The target is the transcription factor TFIIB cyclin-like domain-containing protein from Malus domestica.

Target sequence: MVKVLKEELELGSKATDAGDLWRRYCSNLGMNSIQDRRAVEETLKNLVKLDIRRSPTSVVAAVLYMIVKLASNGKTVEDVQQETGAAVGTIKSTYKEIYLYSSTIIPNWYCKYLEDLKKLNSH

Starting nanobody, numbered sequentially along the chain: QVQLVESGGGLVQAGDSLTLSCAASGRTSSIGRMGWFRQHPGKEREFVASITWWVDVTYYADSVKGRFTISRDDVKNMVYLQMNSLKPEDTAVYYCAARRWFTDRLGPENFDYWGQGTQVTVSS

In silico complex, binder last:
């Protein structure tokens, strides 16, 4: 099912955001806002400068897990494993490594956006 | 392992355009960055362009900036090099290369997998 859906989305005339796997993972992980998707993309781009020697799938899964945790949308590391195929242990170990750089890789505007959402939701 | 196969090389005239393609197969989920290198007769391989596989972070050698464009198609596991305004100095064997790490390292020693190369000849 996932493979068939992926092929159908990728074979048609597609917008830029429909062509990348991490964008599909965002949708299935409840990251539906443009802000969430931009945050994932910018975090991945910021990581390019760091000497992270982890598989690309592990890095992407760890970033998705990081943003899911920040957004507090109820998704778990097991949900990230289901979408990405990365093992839970690998996601957690990669997450711990990139977490040391979180102030560098996560865009400041995204943290502000989440704080504003918290204020709205707490009322 | 990853296998890389280049195509699209050939003989063209100065000022022409040419598109190189590189098809990746095997364990392609382990590819973090793809690039193009070239080797002029009697010289070492030199960097041409690279792209981060999952996001479009690109780098170009100064000698090709504005003329060459690297792009990717992650559905087809392809990377492309669009070469415009070709010059005789662009004559070389072009190699596709893949780095298993996500991060930007541009020297040939940082690339783990290599294609066999495709000849590009630009006549004056």
């Amino acid at each position: 099912m996932v493979k068939v859906l992926k092929e159908e989305l990728e074979l048609g005339s597609k917008a830029t955001d429909a062509g990348d796997l991490w964008r599909r993972y965002c949708s299935n992980l409840g990251m539906n806002s443009i802000q969430d998707r931009r945050a994932v993309e910018e975090t991945l781009k910021n990581l390019v400068k760091l000497d992270i020697r982890r598989s690309p799938t592990s890095v992407v899964a760890a970033v998705l897990y990081m943003i899911v945790k920040l957004a507090s949308n109820g998704k778990t590391v097991e949900d990230v494993q289901q979408e990405t195929g990365a093992a839970v242990g690998t996601i957690k170990s990669t997450y711990k490594e990139i977490y040391l750089y979180s102030s560098t890789i996560i865009p400041n505007w995204y943290c502000k956006y989440l704080e504003d959402l918290k204020k709205l939701n707490s009322h | 392992q990853v296998q890389l196969v280049e195509s699209g090389g050939g003989l063209v005239q100065a000022g022409d355009s040419l598109t190189l393609s590189c098809a990746a197969s095997g364990r392609t989920s382990s590819i973090g960055r793809m690039g193009w290198f070239r080797q002029h007769p009697g010289k070492e391989r030199e960097f041409v362009a690279s792209i981060t596989w999952w996001v479009d972070v690109t780098y170009y050698a100064d000698s090709v900036k504005g003329r060459f464009t690297i792009s990717r198609d992650d559905v087809k596991n392809m990377v492309y090099l669009q070469m415009n305004s070709l010059k005789p100095e662009d004559t070389a064997v072009y190699y596709c290369a893949a780095r298993r790490w996500f991060t930007d390292r541009l020297g040939p020693e940082n690339f783990d997998y290599w294609g066999q190369g495709t000849q590009v000849t630009v006549s004056s």

All structures and binding effects here are computational predictions, with no experimental measurements behind them.

The first variant makes the edit Thr103Val in the binder's CDR3, and predicted affinity falls sharply. Thr103 lies against target Val48, Leu50, Asp51 and Ile52, whereas the valine variant has no reliable docked position. The two side chains are similar in size, so the lost hydroxyl may matter beside this target loop.

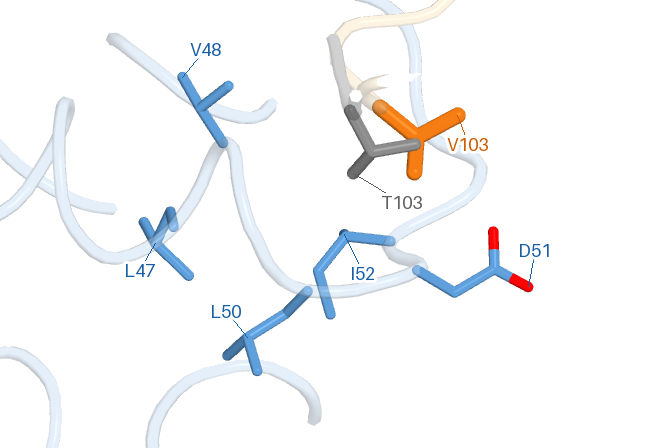
Thr103Val beside target Val48 and Leu50 to Ile52, with the old side chain gray, the new one orange and target residues blue. Throughout, dashed lines are the polar contacts of just the one model drawn; the discussion ignores those that don't recur across predictions.

With Ile31Phe in CDR1, predicted affinity also drops steeply. Either side chain only grazes target Pro56. Contacts appear elsewhere, but binder Thr103 loses its packing against target Val48, Leu50 and Ile52, suggesting that the larger ring disturbs how CDR3 sits.

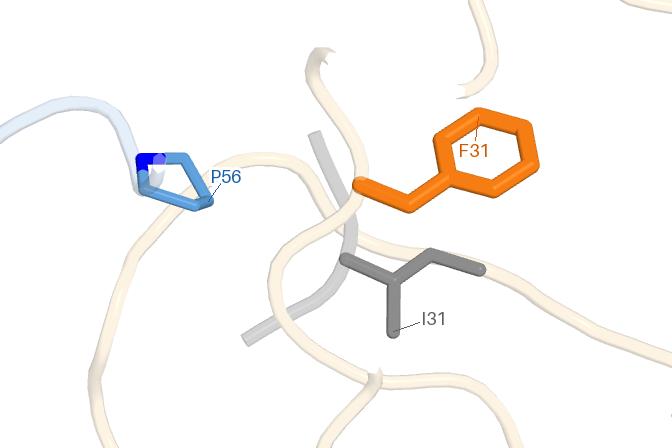
Ile31Phe near target Pro56.

Asp104Ala in CDR3 brings a large fall in predicted affinity. Asp104 rests on target Val48 and forms a main-chain hydrogen bond with it, while alanine merely brushes Val48 and Leu50. Binder Phe102 and Thr103 gain hydrogen bonds, but these apparently cannot offset the lost bond and the loosened packing of Thr103.

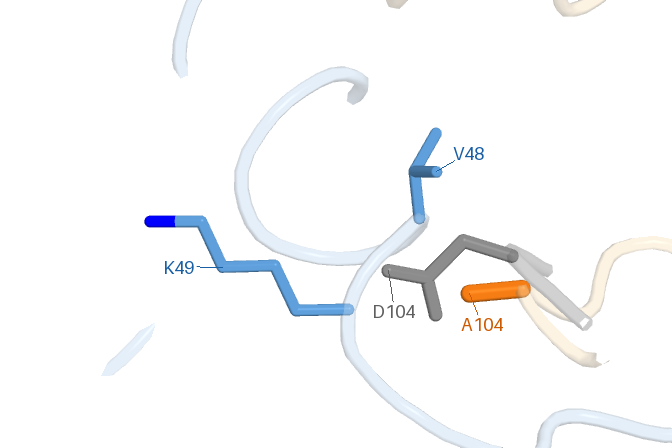
Asp104Ala beside target Val48 and Lys49.

Gly32Ser in CDR1 and Asp104Gly together lower predicted affinity. Ser32 sits closer against target Pro56, and Gly104 makes backbone hydrogen bonds to target Val48 and Leu50. However, the binder shifts, Phe102 leaves target Leu44, and Thr103 leaves target Val48. This loss of nonpolar contact may outweigh the gains.

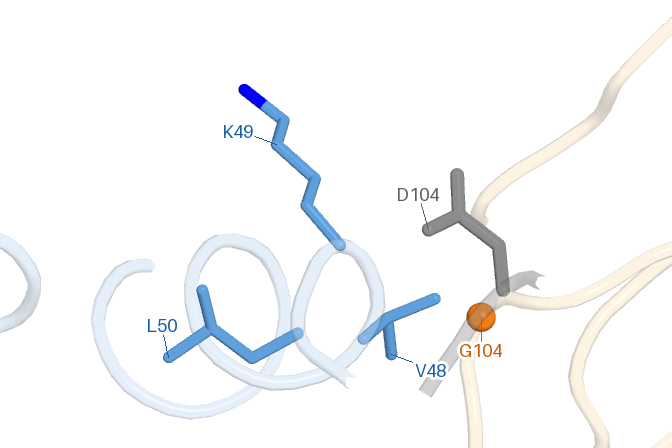
Asp104Gly beside target Val48, Lys49 and Leu50.

Predicted affinity falls a long way with Val57Ala in CDR2. Valine covers Lys45 and Val48 on a target helix, and with alanine the binder has no dependable placement. A lone methyl group is probably too small to cover that surface.

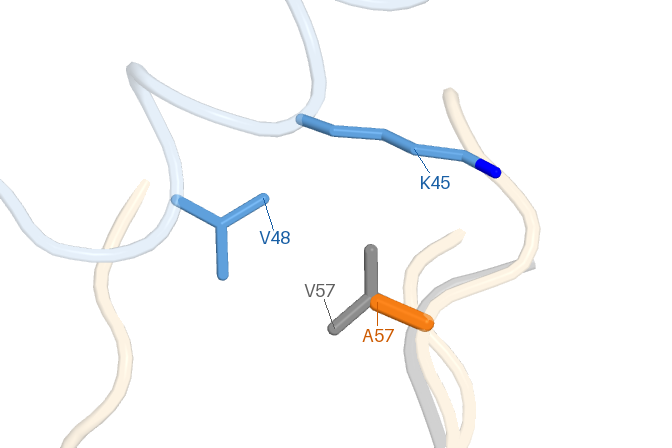
Val57Ala laid onto the earlier design's pose, beside target Lys45 and Val48.

Pairing Ser30Ala in CDR1 with Val57Leu sends predicted affinity sharply down. Residue 30 stays at the fringe of target Pro56, and Leu57 still meets target Lys45 and Val48, but binder Thr103 comes away from target Val48 and Ile52. Leucine may be too long for a close fit, although the edits cannot be separated.

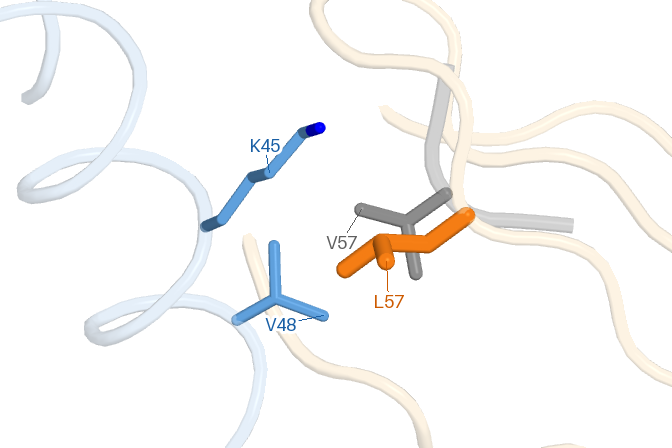
Val57Leu beside target Lys45 and Val48.

The next variant combines Phe102Trp, Thr103Gly and Asp104Gly in CDR3, and predicted affinity rises. Phe102 touches target Leu44 and Val48. Trp102 keeps these and extends to Leu47, Pro56, Val59 and Val60, while its side chain hydrogen-bonds to the Leu44 backbone, something phenylalanine cannot do.

The main chain of binder residues 102, 103 and 104 now bonds to that of target Arg54, Ile52 and Leu50, respectively. The glycines plausibly let CDR3 lie close along the target loop while the indole fills a nonpolar pocket, though no single edit can be credited. This becomes the working design.

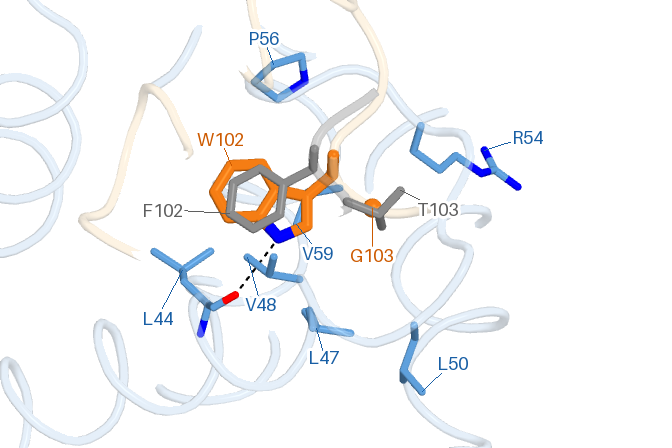
Phe102Trp and Thr103Gly among target Leu44, Leu47, Val48, Leu50, Arg54, Pro56 and Val59.

Trp101Tyr in CDR3 leaves predicted affinity essentially unchanged. Both rings lie against target Arg53 and Arg54, and aromatic faces generally suit arginine, so either seems adequate. The working design keeps tryptophan.

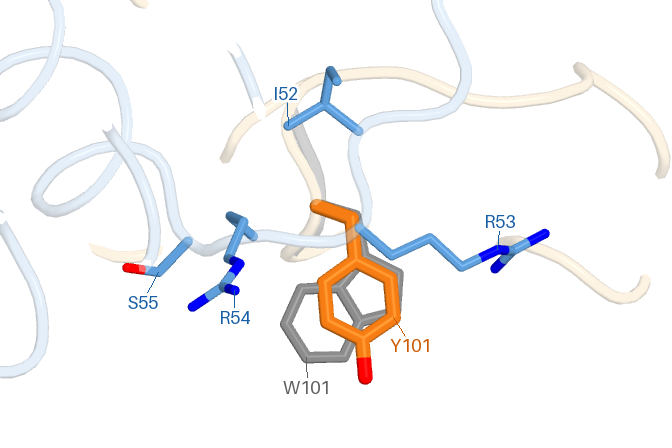
Trp101Tyr beside target Arg53 and Arg54.

When Ser30Thr, Arg100Lys and Gly103Leu are made together, predicted affinity falls heavily. No convincing complex emerges. Binder Ser30 and Arg100 are peripheral in the working design, whereas Gly103 bonds to the backbone of target Ile52. Crowding by leucine is therefore a likely cause, but it is not isolated here.

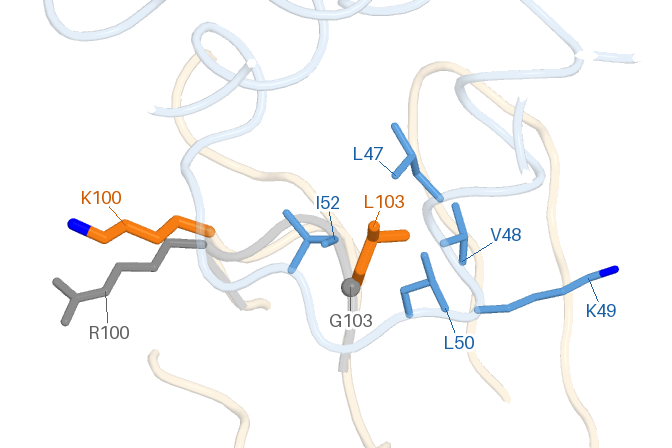
Gly103Leu and Arg100Lys laid onto the earlier design's pose, with target Leu47 to Leu50 and Ile52.

Gly32Ser alone holds predicted affinity about level and is not carried forward. Serine again turns a glancing contact with target Pro56 into a closer one, and binder Trp102 gains a backbone bond to target Ile52, without evident benefit. This hints that Asp104Gly drove the earlier pair's decline, although CDR3 was different then.

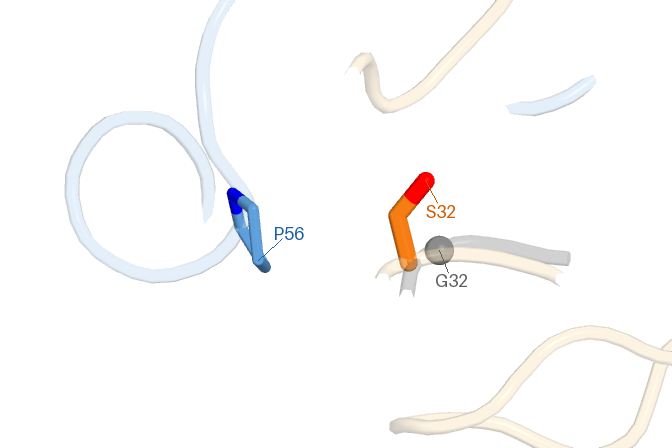
Gly32Ser next to target Pro56.

A large drop in predicted affinity follows Trp54Met in CDR2. Tryptophan spans target Ala18, Leu21, Pro56 and Val60. Methionine keeps the backbone hydrogen bond to target Trp22 but packs only against Leu21. Being nonpolar is apparently not enough, since a slender chain cannot bridge these helices as the broad indole does.

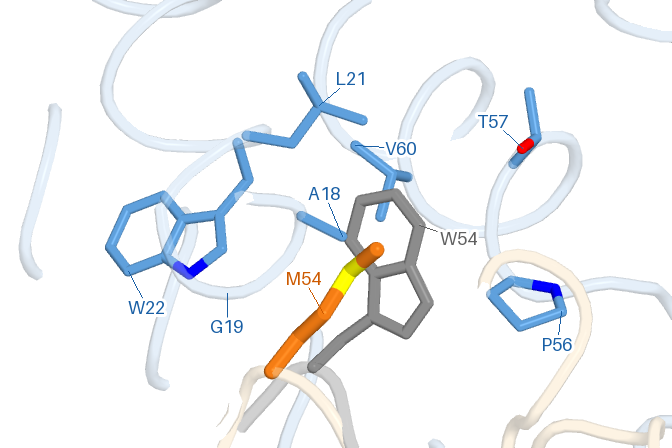
Trp54Met among target Ala18, Leu21, Trp22, Pro56 and Val60.

Predicted affinity hardly moves with Tyr59Val in CDR2. Tyrosine only skims target Val48 and Lys49, and valine makes no lasting contact, so there seems little to lose. Tyr59 stays.

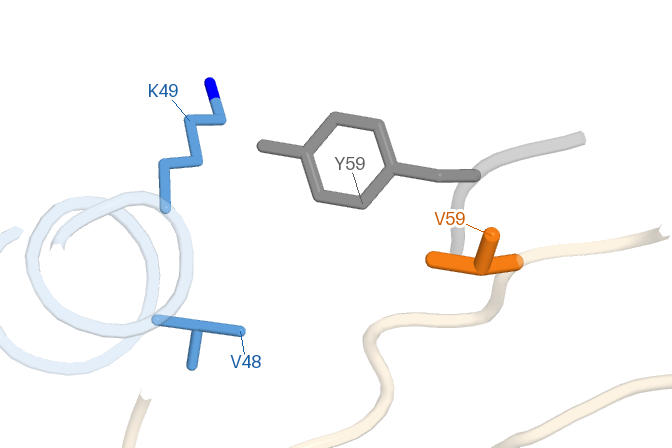
Tyr59Val near target Val48 and Lys49.

Asp56Tyr in CDR2 and Arg100Leu in CDR3 together raise predicted affinity. Before and after, binder residue 56 makes only slight contact with target Lys45, as does residue 100 with target Arg54, Ser55 and Pro56. A hydrogen bond appears between binder Asn110 and target Arg53. Removing a positive charge near the target's arginines may help, but the contacts explain little and neither edit is tested alone. Both join the working design.

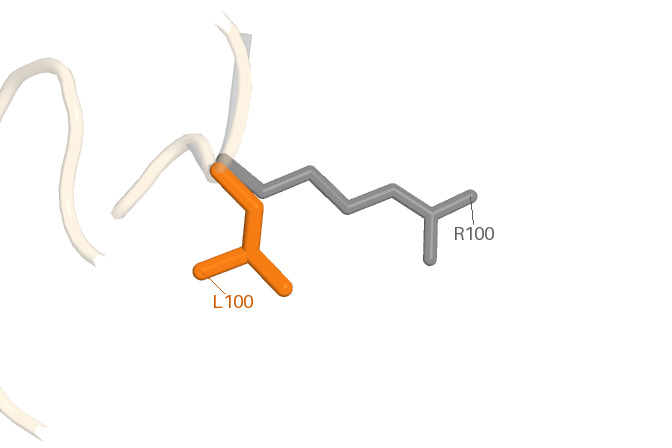
Arg100Leu, with no target residue close enough to be drawn.

Gly103Thr restores the starting residue, and predicted affinity falls steeply. Threonine touches and hydrogen-bonds to target Asp51, but the main-chain bond to target Ile52 disappears, as does the bond from binder Trp102 to target Leu44. A side chain here seems to displace the remodelled CDR3.

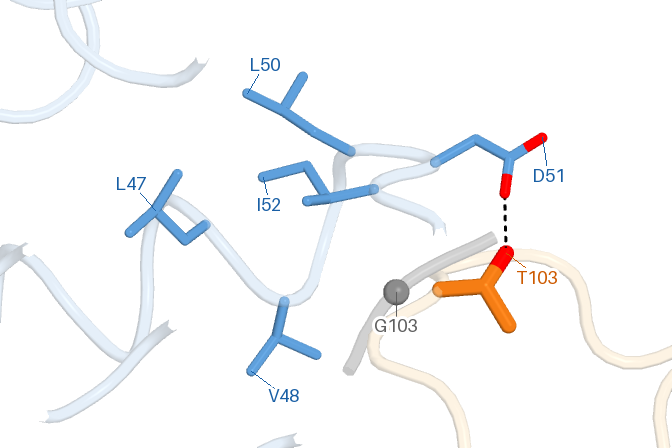
Gly103Thr beside target Val48, Leu50, Asp51 and Ile52.

With Trp54Lys, predicted affinity is far lower. The indole's contacts with target Ala18, Leu21, Trp22, Pro56 and Val60 give way to an uncertain binding arrangement. Lysine lacks the ring's breadth and would bring a charge into a nonpolar patch, both probably costly.

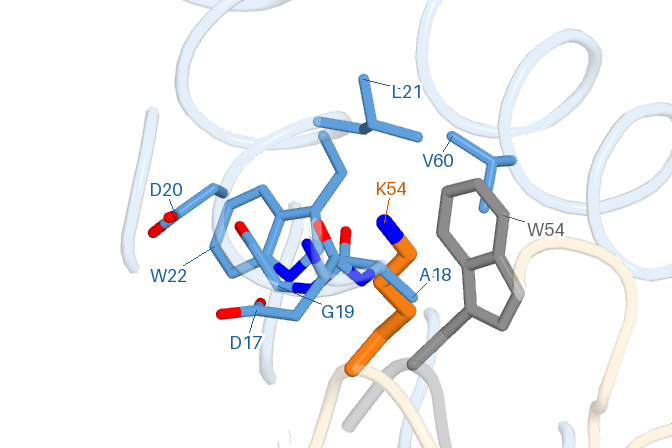
Trp54Lys laid onto the earlier design's pose, among target Ala18, Leu21, Trp22 and Val60.

The combination of Trp54Phe, Trp101Arg and Trp102Tyr cuts predicted affinity sharply. Phe54 retains only target Pro56 and Val60. Arg101 puts a positive charge beside target Arg53 and loses contact with Arg54, and the bond from binder Asn110 to Arg53 goes too. Tyr102 preserves the hydrogen bonds and most of the packing but misses target Val60. Smaller rings and charge repulsion could each contribute.

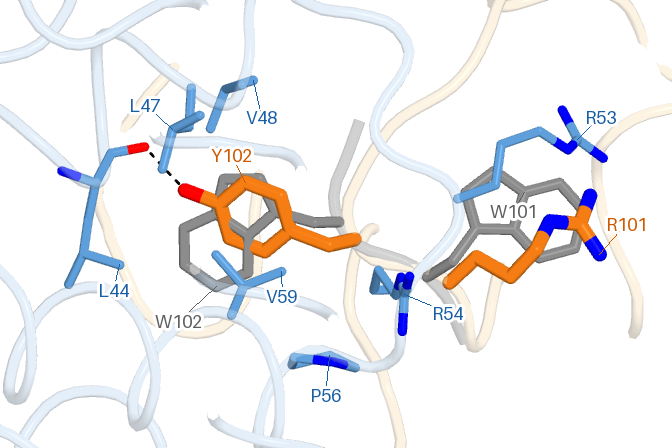
Trp102Tyr and Trp101Arg with target Leu44, Leu47, Val48, Arg53, Arg54, Pro56 and Val59.

Gly103Lys causes a major fall in predicted affinity. Glycine bonds to the backbone of target Ile52, while the lysine variant cannot be placed with any certainty. Even with target Asp51 nearby as a possible charge partner, there seems to be no room for the side chain.

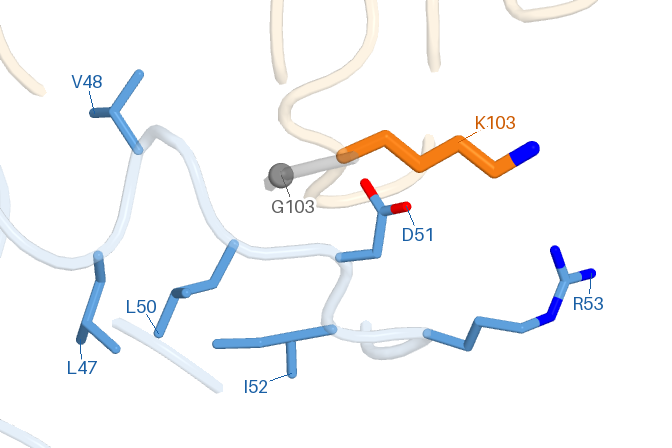
Gly103Lys laid onto the earlier design's pose, beside target Leu50 to Arg53.

Predicted affinity rises with Ser29Leu in CDR1. Serine has no persistent contact with the target, but leucine settles against target Ala18 and Leu21. It probably extends the nonpolar contact that binder Trp54 already makes there, and the edit is kept.

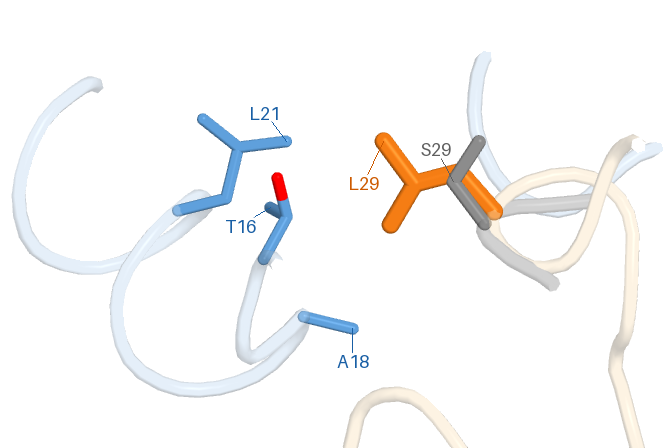
Ser29Leu beside target Thr16, Ala18 and Leu21.

That variant is the best overall, carrying Ser29Leu, Asp56Tyr, Arg100Leu, Phe102Trp, Thr103Gly and Asp104Gly. Its predicted affinity is far above that of the starting nanobody, and its interface is modelled with confidence.

Final sequence: QVQLVESGGGLVQAGDSLTLSCAASGRTLSIGRMGWFRQHPGKEREFVASITWWVYVTYYADSVKGRFTISRDDVKNMVYLQMNSLKPEDTAVYYCAARLWWGGRLGPENFDYWGQGTQVTVSS

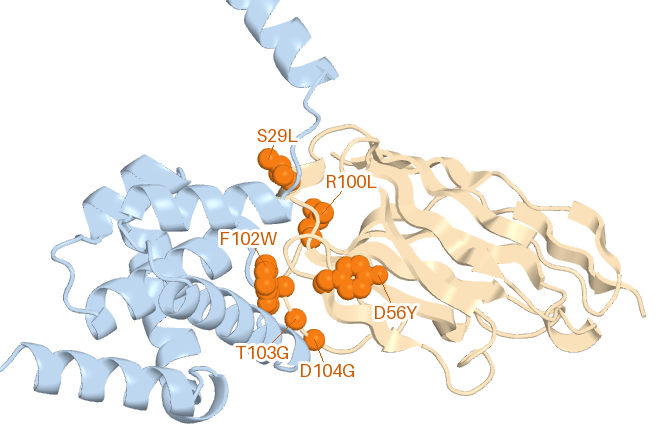
The final complex, with the target pale blue, the binder pale orange and side chains that differ from the start as orange spheres.

The predictions favor broad aromatic coverage of this target's nonpolar helical surfaces. Binder Trp54 bridges target Ala18, Leu21, Pro56 and Val60, with Leu29 alongside, and Trp102 fills the site lined by target Leu44, Leu47, Val48, Pro56, Val59 and Val60. Compact side chains, binder Thr52, Val55 and Val57, cover the target helix at Leu44, Lys45 and Val48.

Along the target loop from Leu50 to Arg54, the predictions favor backbone pairing, with glycines at binder 103 and 104 accompanying Trp102. Tryptophan or tyrosine at binder 101 suits the target's arginines. Tyr56 and Leu100 are favored as a pair, while the edits tried at 32 and 59 make little difference alone. The changes to avoid are a slimmer or charged residue at 54, a smaller one at 57, phenylalanine at 31, a side chain at 103 in the remodelled loop and, more tentatively, positive charge facing target Arg53.